Designing a minibinder against HsaB

The target is HsaB, the reductase subunit of a bacterial flavin-dependent monooxygenase: MIAFEAMTADSVVLRRAFGCFPSGVTAVCAMVDNEPIGMAASAFTSVSVTPPLVSVCFQTSSSTWPRLRGCARLGISVLAEGHDEICMSLSRKKSDRFADIAWDRTSAGGVFVHGATAWLDCSLYSEVPAGDHTVALFEIHGLRADPEAAPLVFHGSRFRRLAAI

The starting binder has 82 residues: GLSKEVKEIIEKIEELLEKYKKAKLAERFEKASENLIKKAFAGDPEILDQLKNFEMVIKYKGDLDDDDDDNEFLEQQLAGML

Predicted complex (target, then binder):
């Protein structure tokens, strides 16, 4: 007999179910007013090859996303094994987020985390409202990737690493 | 018997729980702590990493005020401990 938990106001059940799906972790960062700003996101997906598109979801309540969305260019860093500290730093108070992160920038304003498995130099392509989030699509203009680098994984509401088969 | 490292991290967690005793999230922090301590006594081989992560979750999430945002990873991690 198939039985389901009903949806309730308690978000813990839903968040646990979301944690069953393993994800990578990205940092979405840019220069604004001569300082780096950014945030971490696990809801990253490759979307299209032609044009080259990826998606990231942002809470509609975010005060950082409106500043990022106004940038001509944004850096998306696919985080590596050991970057759990960077993900945690990007979840701190805004003034503290970049204090302990090694980062670099381009002249166009994208900000990139050192040691990431990939850097995607992007501009905002479109946004789609999706309940309490927005799905932002980004067009990739340039990239740097090391597919041999070990990624940071988020699964079961915890940071994980991949094991070889 | 809990290892020295596990005992030390539990002591740090207890200090943080006391620091945030009156916070909105105090009840959730206490429940998560109870669950992790149960896992520690059950011999969970990953418990040290889980406790270290919980320490950081309390520290960073306890310091947030009502107008802070972009902390979904902290929320998801805490929810997974309940």
């Amino acid at each position: 007999m198939i039985a389901f938990e009903a949806m309730t106001a308690d978000s813990v059940v839903l968040r646990r179910a979301f944690g069953c799906f393993p994800s990578g972790v990205t940092a979405v960062c840019a220069m604004v007013d001569n300082e780096p700003i950014g945030m971490a996101a696990s809801a990253f997906t490759s979307v299209s090859v032609t044009p080259p598109l990826v998606s990231v979801c942002f809470q509609t309540s975010s005060s950082t996303w409106p500043r990022l969305r106004g940038c001509a260019r944004l850096g998306i860093s696919v985080l590596a094994e050991g970057h759990d500290e960077i993900c945690m730093s990007l979840s701190r108070k805004k003034s503290d987020r970049f204090a302990d992160i090694a980062w670099d920038r381009t002249s166009a304003g994208g900000v990139f985390v050192h040691g990431a498995t990939a850097w995607l130099d992007c501009s905002l392509y479109s946004e789609v409202p999706a309940g309490d989030h927005t799905v932002a699509l980004f067009e990739i203009h340039g990239l740097r990737a090391d597919p041999e680098a070990a990624p940071l994984v988020f699964h079961g509401s915890r940071f994980r690493r991949l094991a070889a088969i | 018997g809990l290892s020295k490292e596990v005992k030390e991290i539990i002591e740090k967690i207890e200090e943080l729980l006391e620091k945030y005793k009156k916070a909105k999230l105090a009840e959730r922090f206490e429940k998560a702590s109870e669950n992790l301590i149960k896992k520690a006594f059950a011999g969970d081989p990953e418990i040290l990493d889980q406790l270290k992560n919980f320490e950081m979750v309390i520290k960073y999430k306890g310091d947030l005020d009502d107008d802070d945002d972009d902390n979904e990873f902290l929320e998801q991690q805490l929810a997974g401990m309940l």

The target's site combines a largely nonpolar patch (V25, A40, C87, M88, F154, F159), a polar loop (S61 to T64) and several arginines. The binder meets it mainly through helices 3 and 4 and their connecting loop. Every verdict on binding comes from a predicted interface, so structures and outcomes alike are computed, not measured. Each round changes the parent sequence, the best binder so far.

1. Problem: Binder Y60 lies against target M88 and R92, F73 sits in the nonpolar patch, and E75 touches target R15. What does Y60I+F73A+E75D do? Solution: Predicted binding is sharply reduced, and no reliable pose emerges. Losing the well-embedded F73 ring is a likely cause, though it is not tested alone.

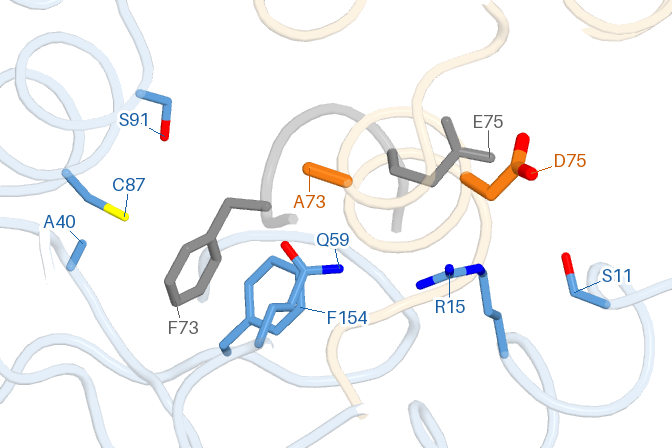
F73A and E75D near target R15, C87 and F154, with old side chains gray, new ones orange and target residues blue. The close-ups each come from a single predicted structure, whose polar contacts are dashed; the text follows the consensus of the predictions, so the two can differ.

2. Problem: Binder D69 hydrogen-bonds to target S63 and R97, E72 bonds to target H133, and A79 touches target V12 and R15. How does D69K+E72D+A79I fare? Solution: It ranks far worse and cannot be placed confidently. Reversing one charge and shortening another side chain may disrupt those bonds.

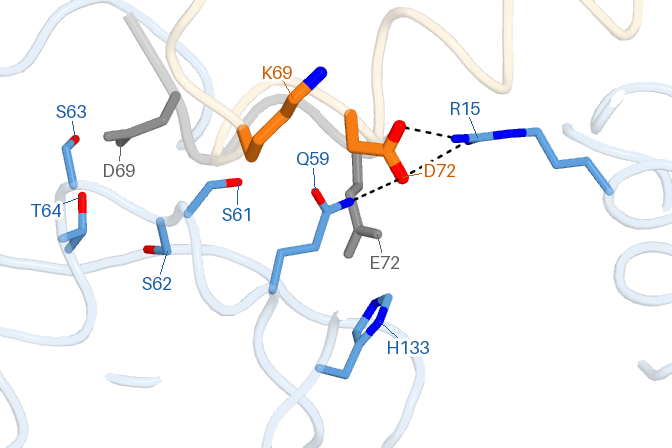
D69K and E72D beside target Q59, S63 and H133.

3. Problem: Binder D63 bonds through its backbone to target K93, D69 holds target S63, and terminal L82 grazes target V12 and R16. What follows from D63K+D69M+L82G? Solution: The variant is predicted to bind far worse, with an uncertain pose. Removing two loop acids may be costly beside this basic surface.

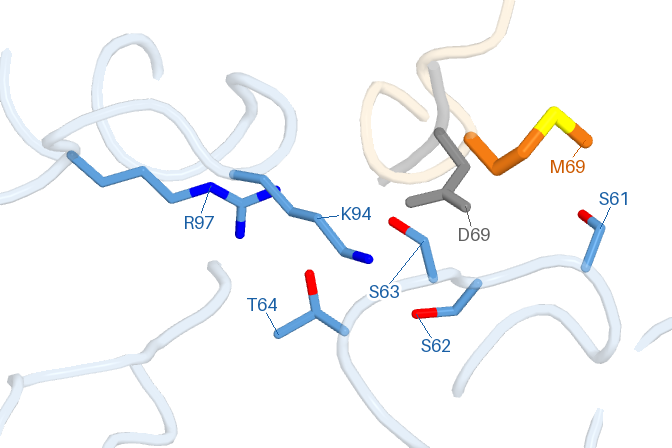
D69M with target S62, S63 and R97.

4. Problem: Binder M56, in helix 3, brushes target M88, while loop residue L64 skims target S91 to K93. Does M56V+L64D matter? Solution: Predicted binding is greatly reduced, with no dependable pose. Such faint contacts do not explain the loss.

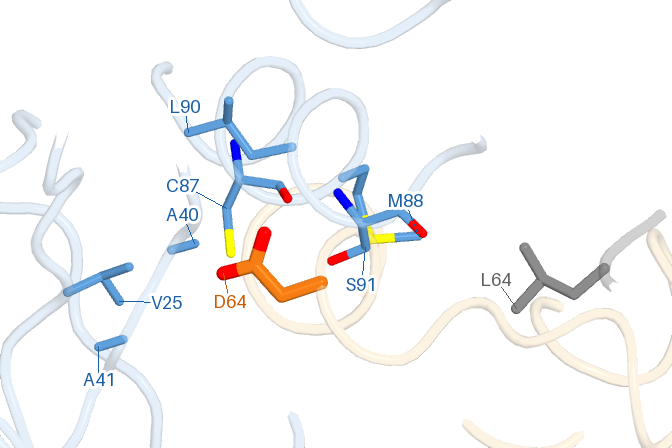
L64D with target M88, L90 and S91.

5. Problem: Binder E46 forms salt bridges with target R158 and R160, and Q77 rests on target F154. What about E46Q+Q77Y? Solution: It ranks worse. Neutral Q46 hardly reaches the arginines, Y77 lies against target R158 instead, and binder F73 loses target F159. Both charge pairing and nonpolar packing probably suffer.

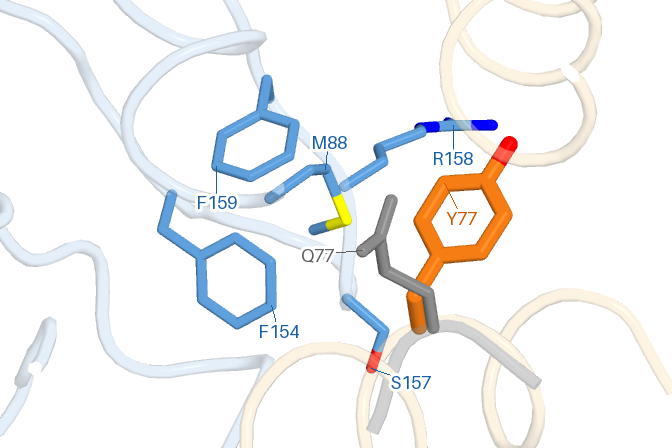
Q77Y among target F154, R158 and F159.

6. Problem: Binder D69 lies along target S62 and S63, and Q77, in helix 4, meets target F154. How does D69G+Q77M compare? Solution: Predicted binding is improved, and this becomes the parent sequence. M77 contacts target M88, F154 and F159, the G69 backbone bonds to target S61, and binder D70 gains bonds to target S63 and T64. Flexible, nonpolar methionine plausibly suits the patch, while glycine may let the loop settle.

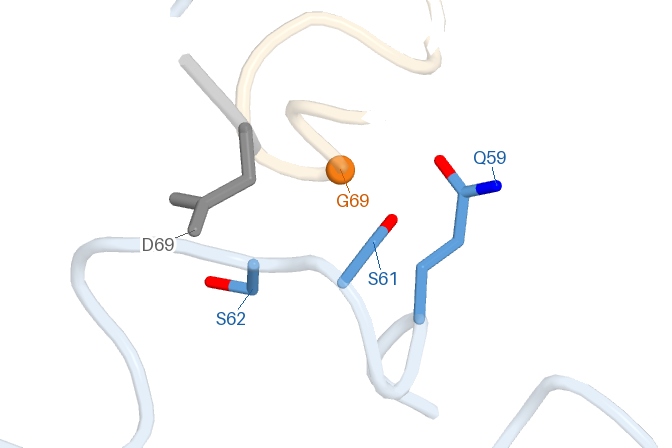
D69G beside target Q59, S61 and S62.

7. Problem: Binder G69 bonds to target S61, D70 to target S62, S63, T64 and R97, and E75 pairs with target R15. What does G69T+D70F+E75D bring? Solution: The ranking is far worse. T69 and F70 both touch target M39, and D75 keeps the salt bridge. The likeliest cost is the polar network of D70, which phenylalanine cannot rebuild.

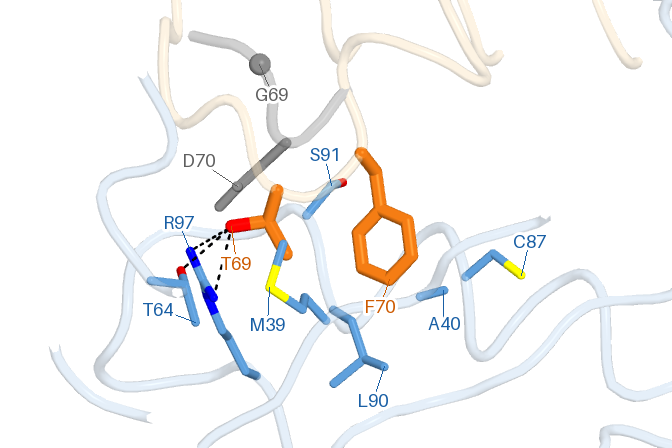
D70F and G69T near target M39, T64 and R97.

8. Problem: In binder helix 4, E72 pairs with target R15 and contacts Q59 and H133, while A79 touches target V12 and R15. Where does E72Q+A79E rank? Solution: It ranks better, and both changes are kept. Q72 hydrogen-bonds to target Q59, and E79 takes over the R15 salt bridge from binder positions 72 and 75. Position 79 may simply present the acid better.

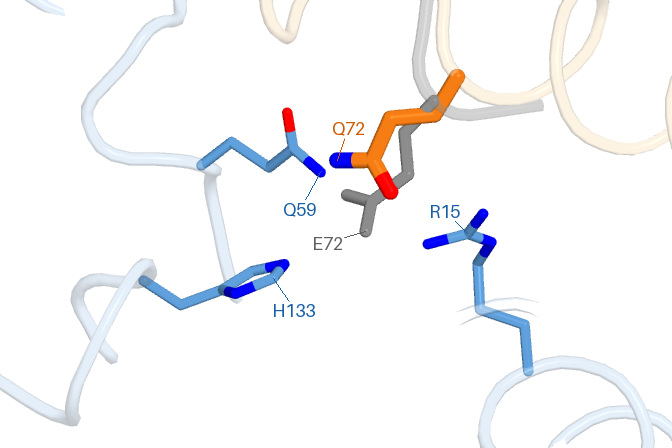
E72Q with target R15, Q59 and H133.

9. Problem: Binder Y60 leans on target M88 and R92, N71 now bonds to the target S91 backbone, and Q76 contacts target F154 and S157. What happens with Y60F+N71K+Q76L? Solution: Predicted binding drops steeply, leaving no trustworthy pose. A hydroxyl and two amides disappear together, so the cause is unresolved.

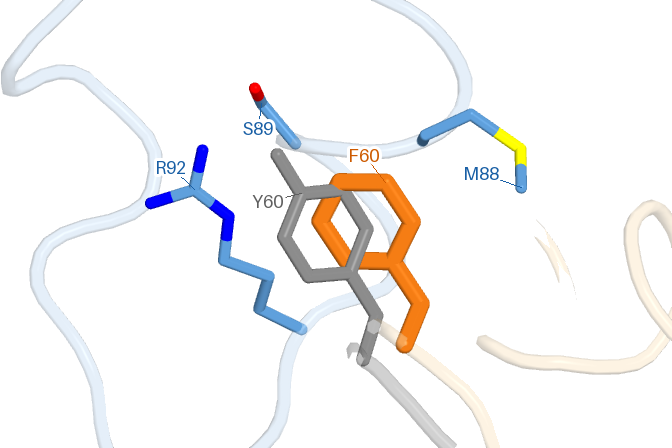
Y60F beside target M88, S89 and R92.

10. Problem: Binder L64 touches target K93, L74 covers target M88 and S91, and L82 has no lasting partner. How does L64R+L74V+L82Q do? Solution: It is predicted to bind much worse. R64 bonds to the target S91 backbone, displacing binder N71 as its partner, and V74 retains only target M88. Valine may be too short here.

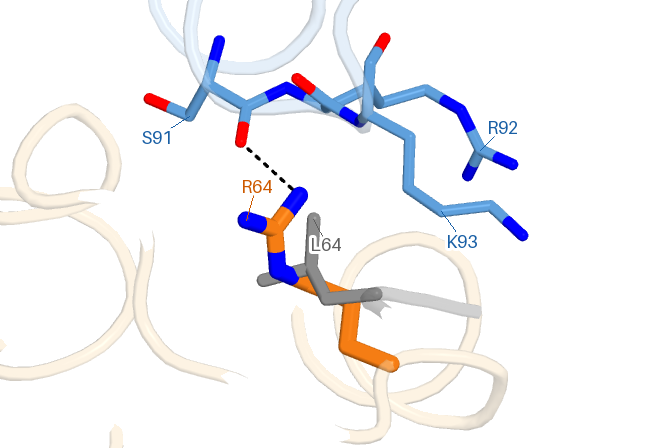
L64R near target S91, R92 and K93.

11. Problem: Binder Q50 touches target R158, Q72 bonds to target Q59, and L74 meets target M88 and S91. What is the effect of Q50M+Q72R+L74F? Solution: This variant ranks far worse. M50 keeps its contact, but R72 sits near target R15 and F74 finds no stable partner. Charge repulsion and an ill-fitting ring could both contribute.

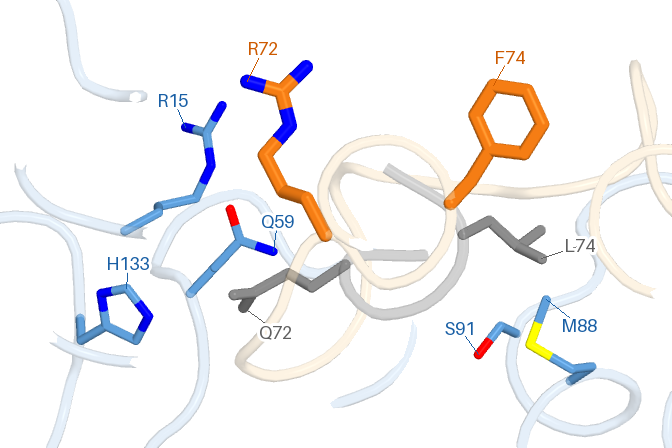
Q72R and L74F with target R15, Q59, M88 and S91.

12. Problem: Binder E5, in helix 1, makes no regular target contact, and N53, in helix 3, grazes target M88. What does E5D+N53Q do? Solution: Predicted binding is essentially unchanged, so the parent sequence stays. The longer Q53 touches target F159 and bonds to its backbone, and binder D49 pairs with target R161. Binder N71 loses its bond to target S91, perhaps offsetting these gains.

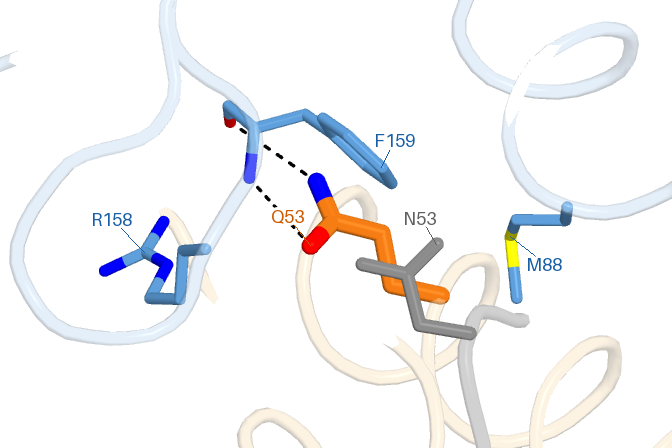
N53Q near target M88, R158 and F159.

13. Problem: Binder loop residue A23 lacks a steady target partner, and N53 again only brushes target M88. How about A23S+N53Q? Solution: It ranks about level and is not kept. The same bond to target F159 appears and the same bond to S91 goes, suggesting an even trade.

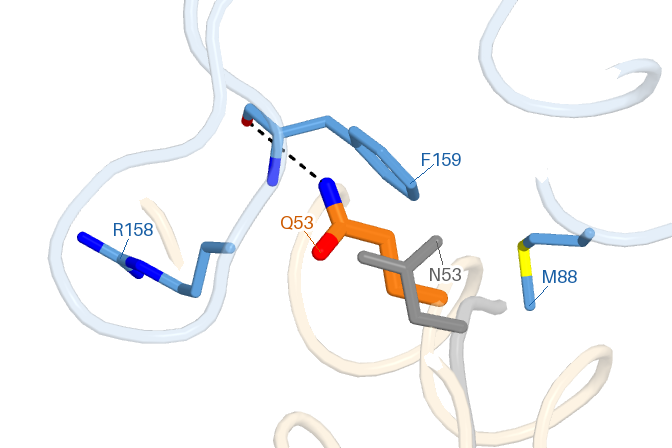
N53Q with target M88, R158 and F159.

14. Problem: In the binder's connecting loop, G69 bonds to target S61 and N71 to target S91. What comes of G69Y+N71Y? Solution: Predicted binding is strongly reduced. Y69 lies against target Q59 and Y71 against target S91 and R92, without the former hydrogen bonds. Bulky rings may distort the loop.

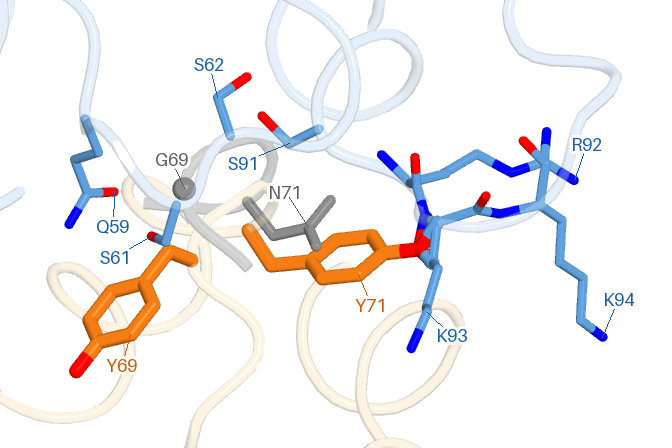
N71Y and G69Y among target Q59, S61, S91 and R92.

15. Problem: Binder N53 skims target M88, L64 touches target K93, and L74 rests on target M88 and S91. How does N53Q+L64E+L74I fare? Solution: It ranks better and becomes the parent sequence. Q53 bonds to target F159, I74 additionally reaches target R92, and E64 scarcely meets target K93. Binder M56 gains target D84 and F159, and binder K59 pairs with target E85, although G69 releases target S61. Since N53Q brings no gain in two earlier rounds, the other changes probably matter, alone or together with it.

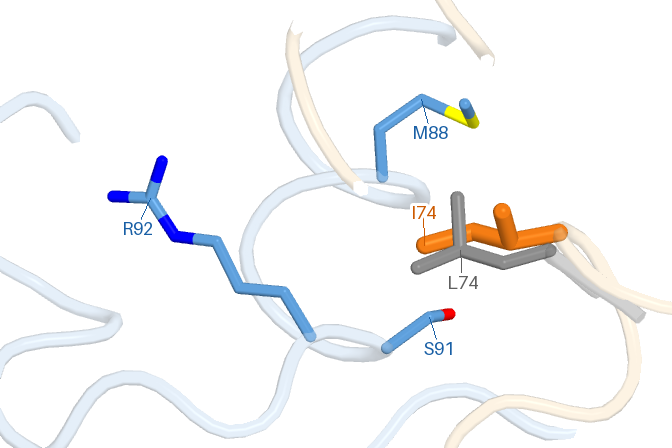
L74I beside target M88, S91 and R92.

The best design carries N53Q+L64E+D69G+E72Q+L74I+Q77M+A79E and ranks far better than the start, with a confidently predicted interface: GLSKEVKEIIEKIEELLEKYKKAKLAERFEKASENLIKKAFAGDPEILDQLKQFEMVIKYKGDEDDDDGDNQFIEQMLEGML

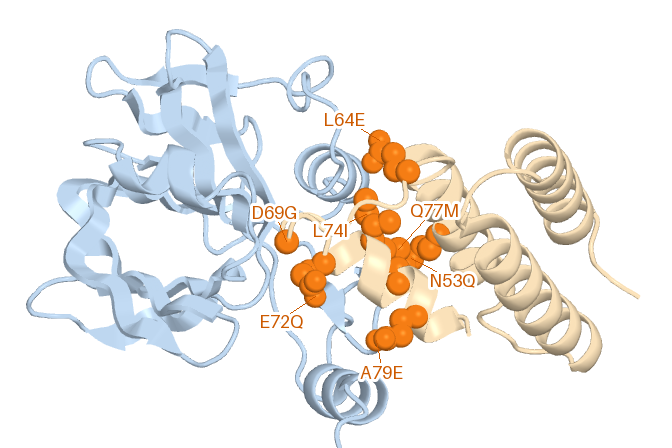
The final complex, with the target pale blue, the binder pale orange and side chains that differ from the start as orange spheres.

What does HsaB want from a binder? The predictions favor a nonpolar center on helix 4: aromatic F73, medium-sized I74 and flexible M77, against the patch around target M88 and F154. Binder Q53, M56 and Y60 extend this surface from helix 3. Around it, they favor acids facing arginines: binder E46 at target R158 and R160, E79 at target R15, and D70 at target R97, where it also bonds to the polar loop. Glycine at binder position 69 and glutamine at 72 complete the favored pattern.

The predictions disfavor variants that remove the F73 ring or the acids at 46 and 70, put a positive charge near target R15, crowd the binder loop with aromatics, or place valine or phenylalanine at 74. Because every round combines changes, these preferences for individual positions remain inferences.